User: The target is DNA-binding protein HU from Nostoc sp.

Target sequence: MNKGELVDAVAEKASVTKKQADAVLTAALETIIEAVSSGDKVTLVGFGSFESRERKAREGRNPKTNEKMEIPATRVPAFSAGKLFREKVAPPKA

Starting antibody Fv, numbered sequentially along each chain: VH: QVQLVQSGAEVKKPGASVKVSCKASGYTFTKYNMHWVRQAPGQGLEWIGYIFPKNGQAYYNQKFKNRVTMTRDTSTSTAYMELSRLRSEDTAVYYCARFGMIRENKILVMDIWGQGTTLTVSS VL: DIQMTQSPSSLSASVGDRVTITCKASQSLQLLTRNYLNWYQQKPGKAPKLLIYAASILQSGVPSRFSGSGSGTDFTLTISPVQAEDFATYYCQQSLTEPYTFGAGTKLELK

Predicted structure:
């Protein structure tokens, strides 16, 4: 499912036009990106949260030379799924 | 009233270090990133890096790698920038600037600036 | 790194004139629909002051004679009509990717 397909489904579910659904979804994504980029956390109760996390410097290998190299510390966006979301996705209990 | 007040002018010799302070008031210090920007005499603006005051994590322009350290003291609402192994080309005015928070519809922008701290590096 | 090219480097104007300053980025500053381009004003001996963010949004307290436009790589700051207090240096700045970079500045002088 790509963004266009998601917009179509949202428009139908919310009984709005595709144009309205696209505008709202795009604004939500932009808002989350900007908040996380500035160090804020976006929490959607019952769904999950978005935040930035530091990745520590670590050792790796150059894929071209197979020599050891340091992978420098970086900052990455991260999503933490909420309990209900995790439970919905989890396989059935035996 | 939102305000950033920086420490006074500094004169240093090459090879020394300098630590500039930036005291914030009028807002919640830990909710806004603090950026540092410098301006050499007669020159434009150069971004140095920023710190997240909430957890103390900092990120630097690669140009200043291993020479700059940003810290903060949340109890005094004060950010610090330390520049080491000073050279004559580090002579500049150094600004702290608050990065706008998205909840106030400020989008990845430096909305409040300190008055600047003049650093002179000379023999 | 994204290079920011401003033009002109300086210009002269009279009070009442309309002036246009341009800013070109070495790569697009657009992510989704947002353009991460900011404009600052700096008077001699003073800190920069935010005028416009996200290419076209006016900072609170900035007069409506200032406006920003453009998208992608090409952006424009317009001052109309120029007032006596507008003689200053203007900087564009991208906040899309680190290191955040500034244009070299445009000095607006009284003719």

Model: Every structure and effect on binding described here is a computed prediction, plausible but unmeasured.

User: The first trial pairs heavy-chain Gln57Phe in CDR-H2 with light-chain Gln30Lys in CDR-L1. Gln57 hydrogen-bonds to target Glu54, while Gln30 has no steady contact. What happens?

Model: The predicted effect is strongly negative, so the starting design remains the incumbent, the best so far. The antibody cannot be placed reliably on the target. Losing a polar partner for Glu54 may contribute, but there are no contacts to show which substitution matters.

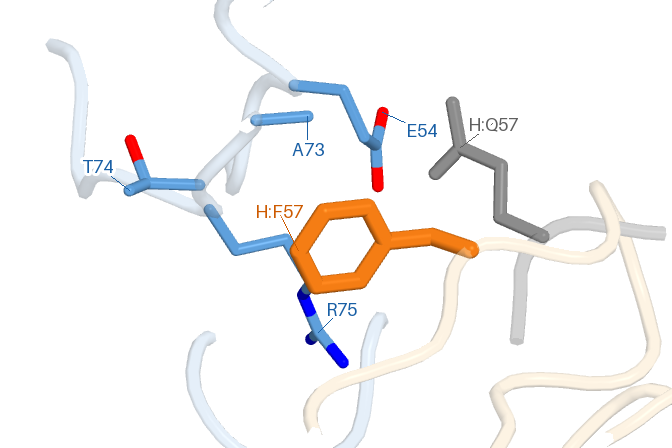
Heavy-chain Gln57Phe, with the old side chain in gray, the new one in orange, and target Glu54, Ala73, Thr74 and Arg75 in blue. The close-ups each come from a single predicted structure, whose polar contacts are dashed; the text counts only contacts that most of the models share.

User: What about heavy-chain Ile102Leu and Arg103Pro in CDR-H3? Ile102 rests against target Glu34 and Ala35, and Arg103 has no consistent partner.

Model: The predicted effect is neutral, and the incumbent stays. Leu102 touches only Ala35, and heavy-chain Gln57 loses its hydrogen bond, while light-chain Arg34 gains a salt bridge to target Glu30. The gains and losses may cancel.

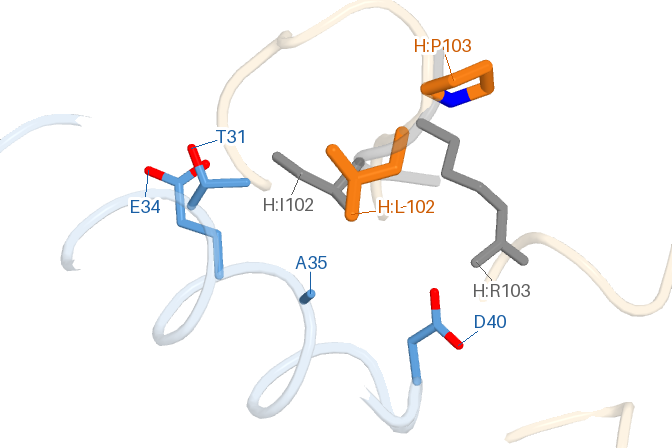
Heavy-chain Ile102Leu and Arg103Pro with target Thr31, Glu34, Ala35 and Asp40.

User: Next come heavy-chain Asn33His in CDR-H1 and Phe52Glu in CDR-H2. Asn33 hydrogen-bonds to the backbone of target Ser38, and Phe52 lies against target Gly39.

Model: The prediction is essentially unchanged, so neither is kept. His33 preserves the backbone bond, and Glu52 forms a salt bridge with target Arg75. However, heavy-chain Tyr50 and Gln57 lose their hydrogen bonds to target Arg75 and Glu54, which probably offsets the new charge pair.

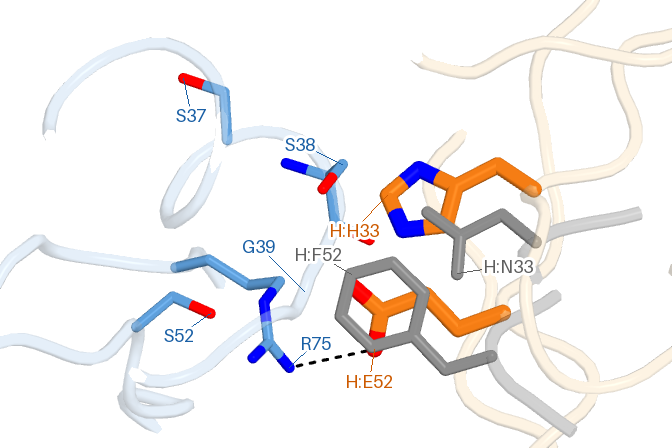
Heavy-chain Asn33His and Phe52Glu with target Ser38, Gly39 and Arg75.

User: How do heavy-chain Met101Ile, Asn105His and Lys106Tyr fare? None of these CDR-H3 residues touches the target steadily.

Model: The predicted effect is slightly positive, and all three enter the incumbent. Ile101 meets target Ser38, and Tyr106 covers Thr31, Glu34 and Ala35 on the target helix, while His105 stays free. Heavy-chain Leu108 adds a backbone hydrogen bond to target Glu34. Better coverage of the helix probably helps, tempered by the loss of heavy-chain Asn33's hydrogen bond and light-chain Arg34's salt bridge to Glu34.

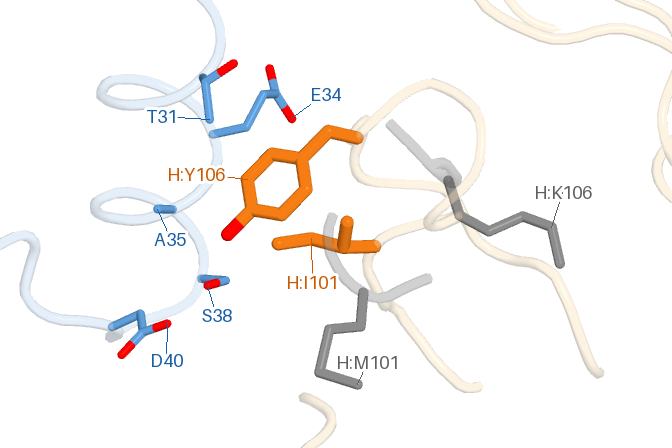
Heavy-chain Lys106Tyr and Met101Ile with target Thr31, Glu34, Ala35 and Ser38, the old binder overlaid on the new pose.

User: And heavy-chain Asn33Gln with Asn55Asp? Asn33 now only grazes target Ser37 and Ser38, and Asn55 in CDR-H2 makes no lasting contact.

Model: This pair has a positive predicted effect and is carried forward. Gln33 hydrogen-bonds to the backbone of Ser37, plausibly because its extra methylene brings the amide within reach. Asp55 makes no steady contact, but the trial cannot separate their contributions.

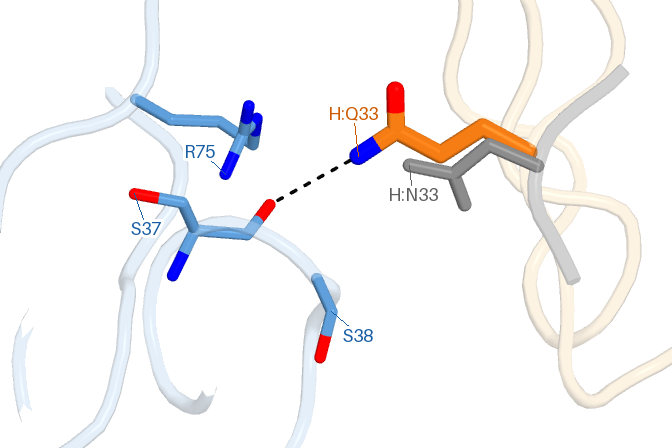
Heavy-chain Asn33Gln with target Ser37, Ser38 and Arg75.

User: Take heavy-chain Gln33Asn, Gln57Lys and Tyr106Phe. On the target, Gln33 bonds to Ser37, Gln57 bonds to Glu54, and Tyr106 covers Thr31, Glu34 and Ala35.

Model: Together they are predicted to be neutral, leaving the incumbent in place. Asn33 loses the backbone bond, while Lys57 forms a salt bridge with Glu54 that may compensate. Phe106 covers the same helical patch, suggesting that the ring matters more than the hydroxyl.

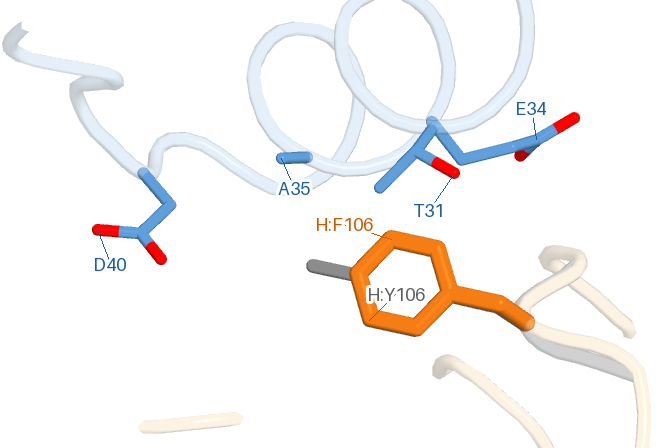
Heavy-chain Tyr106Phe with target Thr31, Glu34 and Ala35.

User: What follows from heavy-chain Gln33Tyr and Phe52Asp? Gln33 has its bond to target Ser37, and Phe52 now leans on target Arg75.

Model: The predicted effect is negative, and both are dropped. Tyr33 lies against target Ser38 and Gly39 and hydrogen-bonds to Arg75 and the Gly39 backbone. Asp52 scarcely reaches Arg75, and heavy-chain Lys65 loses a salt bridge to target Glu70. Aspartate may be too short to pair with Arg75 as glutamate does, and the bulky tyrosine may shift the fit.

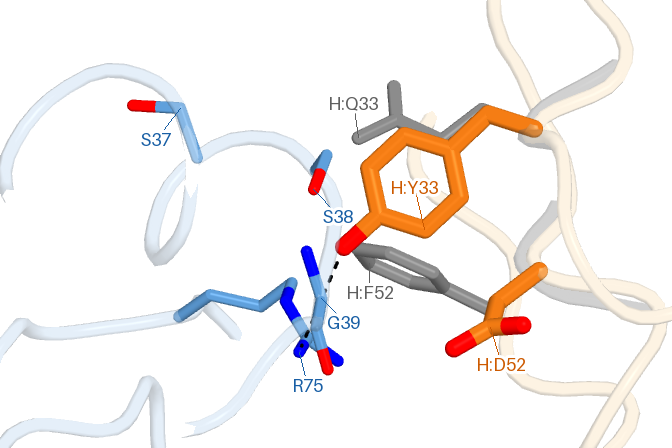
Heavy-chain Gln33Tyr and Phe52Asp with target Ser37, Ser38, Gly39 and Arg75.

User: Consider heavy-chain Gln57Phe, Ile101Leu and Tyr106Pro. The old residues contact target Glu54, Ser38 and the helical patch, respectively.

Model: The incumbent holds, because the predicted effect is negative. Phe57 touches target Glu54, Thr74 and Arg75 without a hydrogen bond, and its heavy-chain neighbours Phe52 and Tyr59 lose packing. Leu101 only brushes Ser38. Pro106 retains the patch contacts but may constrain the loop. Any of these could contribute.

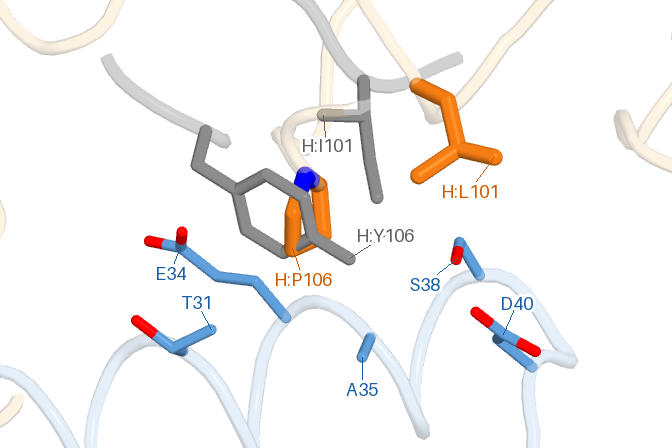
Heavy-chain Tyr106Pro and Ile101Leu with target Thr31, Glu34, Ala35 and Ser38.

User: How about heavy-chain Gln33Asn and Ile101Met with light-chain Thr97Val? Gln33 and Ile101 engage target Ser37 and Ser38, while Thr97 in CDR-L3 has no stable contact.

Model: A slightly negative effect is predicted, so none is retained. Asn33 loses the backbone bond, Met101 moves to target Glu34, and Val97 stays free. Heavy-chain Tyr106 slips off target Glu34 and Ala35, so looser packing on the helix may explain the decline.

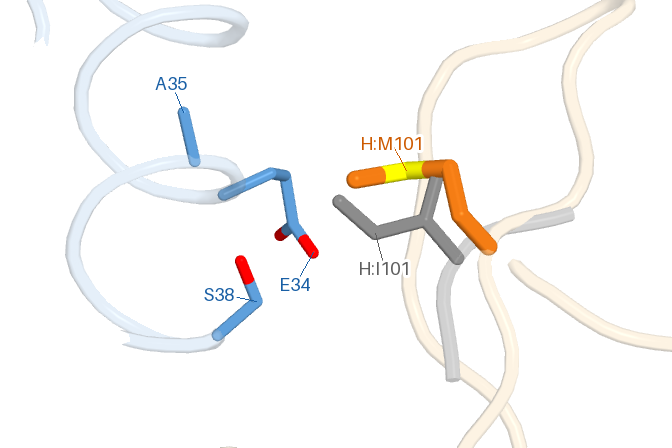
Heavy-chain Ile101Met with target Glu34, Ala35 and Ser38.

User: The next trial combines heavy-chain Tyr59Phe and Tyr106Arg with light-chain Arg34Asn. Tyr59 in CDR-H2 spans target Glu54, Ala73, Thr74 and Arg75. Tyr106 covers the helical patch, and Arg34 in CDR-L1 forms a salt bridge with target Glu30.

Model: Here the predicted effect is strongly negative, and the incumbent stands. Phe59 keeps only Thr74 and Arg75, while Arg106 and Asn34 hardly touch the helix. Losing both aromatic packing and a charge pair is a likely cause. Arg106 forms no replacement salt bridge, despite the nearby target Glu34.

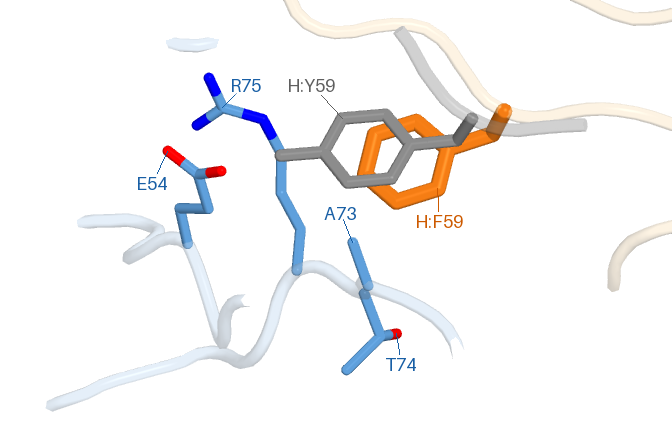
Heavy-chain Tyr59Phe with target Glu54, Ala73, Thr74 and Arg75.

User: What of heavy-chain Ile101Thr and Leu108Ser with light-chain Leu32Val? Ile101 touches target Ser38. Leu108 sits against target Ser37 and Ser38, and its backbone bonds to Glu34. Leu32 rests on target Leu29 and Glu30.

Model: The set is discarded, with a strongly negative predicted effect. No dependable bound arrangement emerges. All three side chains shrink and two become polar, which may remove nonpolar packing along the helix.

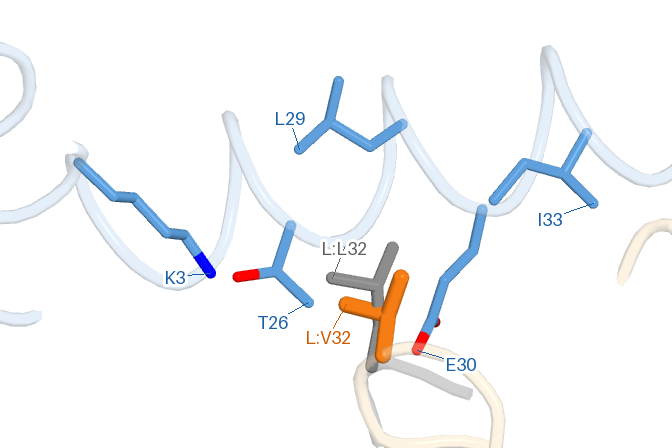
Light-chain Leu32Val with target Thr26, Leu29, Glu30 and Ile33.

User: And heavy-chain His105Asn with light-chain Thr33Ser? His105 has no regular partner, while Thr33 hydrogen-bonds to target Glu30 through both backbone and side chain.

Model: Little changes in the prediction, and the incumbent is retained. Ser33 keeps those bonds, probably because it offers the same hydroxyl, and Asn105 makes no steady contact.

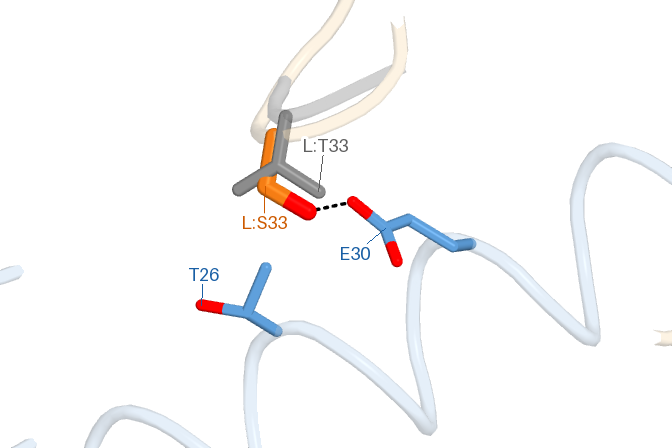
Light-chain Thr33Ser with target Thr26 and Glu30.

User: What do heavy-chain Gln57Lys and Tyr106Leu do? Gln57 hydrogen-bonds to target Glu54, and Tyr106 lies across target Thr31, Glu34 and Ala35.

Model: Their predicted effect is negative, so neither is adopted. Lys57 again pairs with Glu54, but Leu106 only skims Thr31 and Glu34. The earlier trial with Lys57 and Phe106 is neutral, which points toward the missing ring, although that trial also differs at heavy-chain position 33.

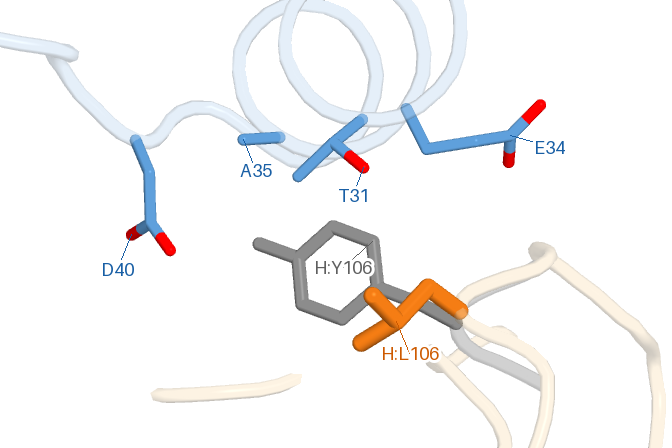
Heavy-chain Tyr106Leu with target Thr31, Glu34 and Ala35.

User: Now take heavy-chain Gln33Asn, Gly100Asn and Ile101Met. Gln33 and Ile101 contact target Ser37 and Ser38, while Gly100 in CDR-H3 has no steady contact.

Model: The predicted effect is strongly negative, and the incumbent is unchanged. The complex is too uncertain to read contacts from. The substitutions at 33 and 101 also appear in a trial with only a slight decline, so suspicion falls on Gly100Asn. The loop may need glycine's small size or backbone freedom.

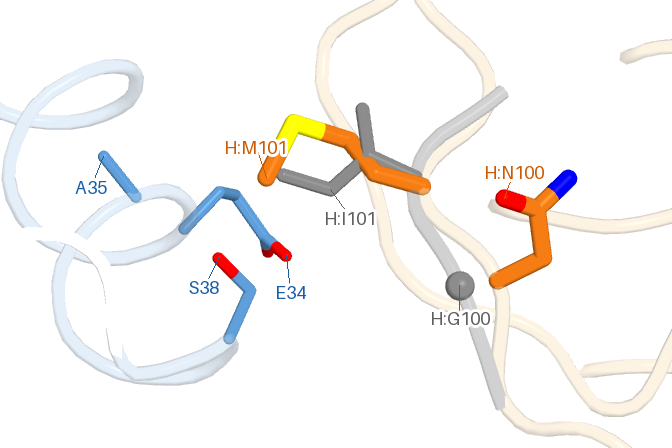
Heavy-chain Ile101Met and Gly100Asn with target Glu34, Ala35 and Ser38.

User: How do heavy-chain Tyr59Ser and Tyr106Asn fare with light-chain Leu31Asp? Tyr59 spans target Glu54 and Ala73 through Arg75, Tyr106 covers the helical patch, and Leu31 touches target Ile33.

Model: They have a strongly negative predicted effect and are left behind. The antibody has no reliable placement. Removing both rings and putting a charge beside nonpolar Ile33 plausibly undermines packing, though the individual costs are unknown.

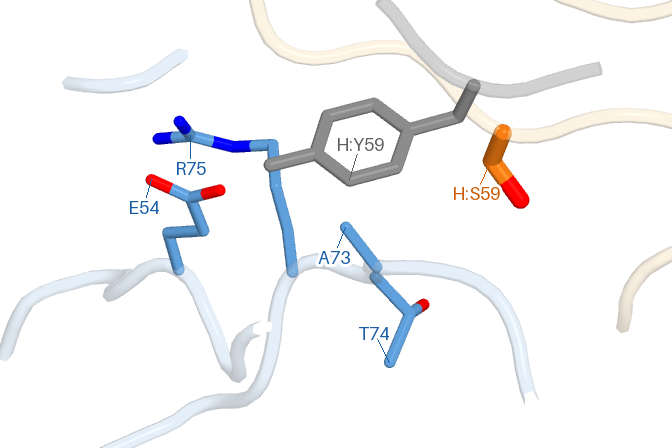
Heavy-chain Tyr59Ser with target Glu54, Ala73, Thr74 and Arg75.

User: What about heavy-chain Gln33Leu and Phe52Leu with light-chain Tyr100Phe? Gln33 bonds to the backbone of target Ser37, Phe52 leans on target Arg75, and Tyr100 in CDR-L3 has no consistent contact.

Model: The predicted effect is positive, making this the incumbent. Leu33 trades the hydrogen bond for packing against target Ser38, Leu52 still meets Arg75, and Phe100 stays off the target. Heavy-chain Tyr59 gains a hydrogen bond to target Glu54. The leucines may fit this surface with less cost for shedding water or accommodating bulk, but no single substitution can be credited.

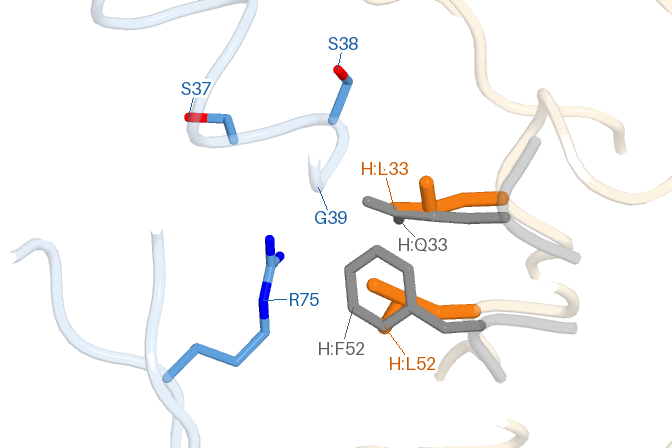
Heavy-chain Phe52Leu and Gln33Leu with target Ser37, Ser38, Gly39 and Arg75.

User: Which design is best overall?

Model: It is this incumbent: VH: QVQLVQSGAEVKKPGASVKVSCKASGYTFTKYLMHWVRQAPGQGLEWIGYILPKDGQAYYNQKFKNRVTMTRDTSTSTAYMELSRLRSEDTAVYYCARFGIIREHYILVMDIWGQGTTLTVSS VL: DIQMTQSPSSLSASVGDRVTITCKASQSLQLLTRNYLNWYQQKPGKAPKLLIYAASILQSGVPSRFSGSGSGTDFTLTISPVQAEDFATYYCQQSLTEPFTFGAGTKLELK

It carries heavy-chain Asn33Leu, Phe52Leu, Asn55Asp, Met101Ile, Asn105His and Lys106Tyr, plus light-chain Tyr100Phe. It is predicted to be far better than the start, with moderate confidence in the modelled interface.

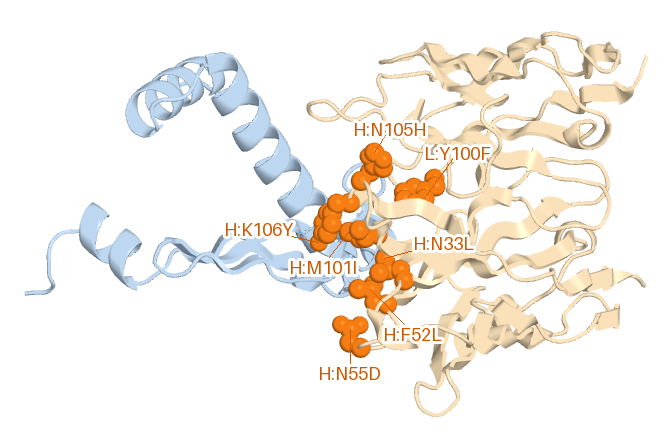
The final complex, with the target in pale blue, the binder in pale orange, and side chains that differ from the start as orange spheres.

User: What does this target want from a binder?

Model: The predictions favor nonpolar packing along the target helix from Leu29 to Ser38, with polar partners for its glutamates. On the heavy chain, that means an aromatic ring at 106, supported by Leu33, Ile101, Ile107 and Leu108. Light-chain Leu31 and Leu32 extend the packing. Light-chain Arg34 and a hydroxyl at 33 engage target Glu30, while light-chain Tyr36 bonds to target Glu34.

Around Glu54 and Arg75 on the target's strands, the favored arrangement has heavy-chain Tyr50, Leu52 and Tyr59, with glutamine or perhaps lysine at 57.

Because the substitutions come in groups, the warnings are inferences. The predictions disfavor small polar replacements for the main packing residues, loss of light-chain Arg34, and heavy-chain changes that remove the ring at 106, put phenylalanine at 57 or replace Gly100. An added salt bridge or hydrogen bond does not reliably improve predicted binding when the surrounding contacts suffer.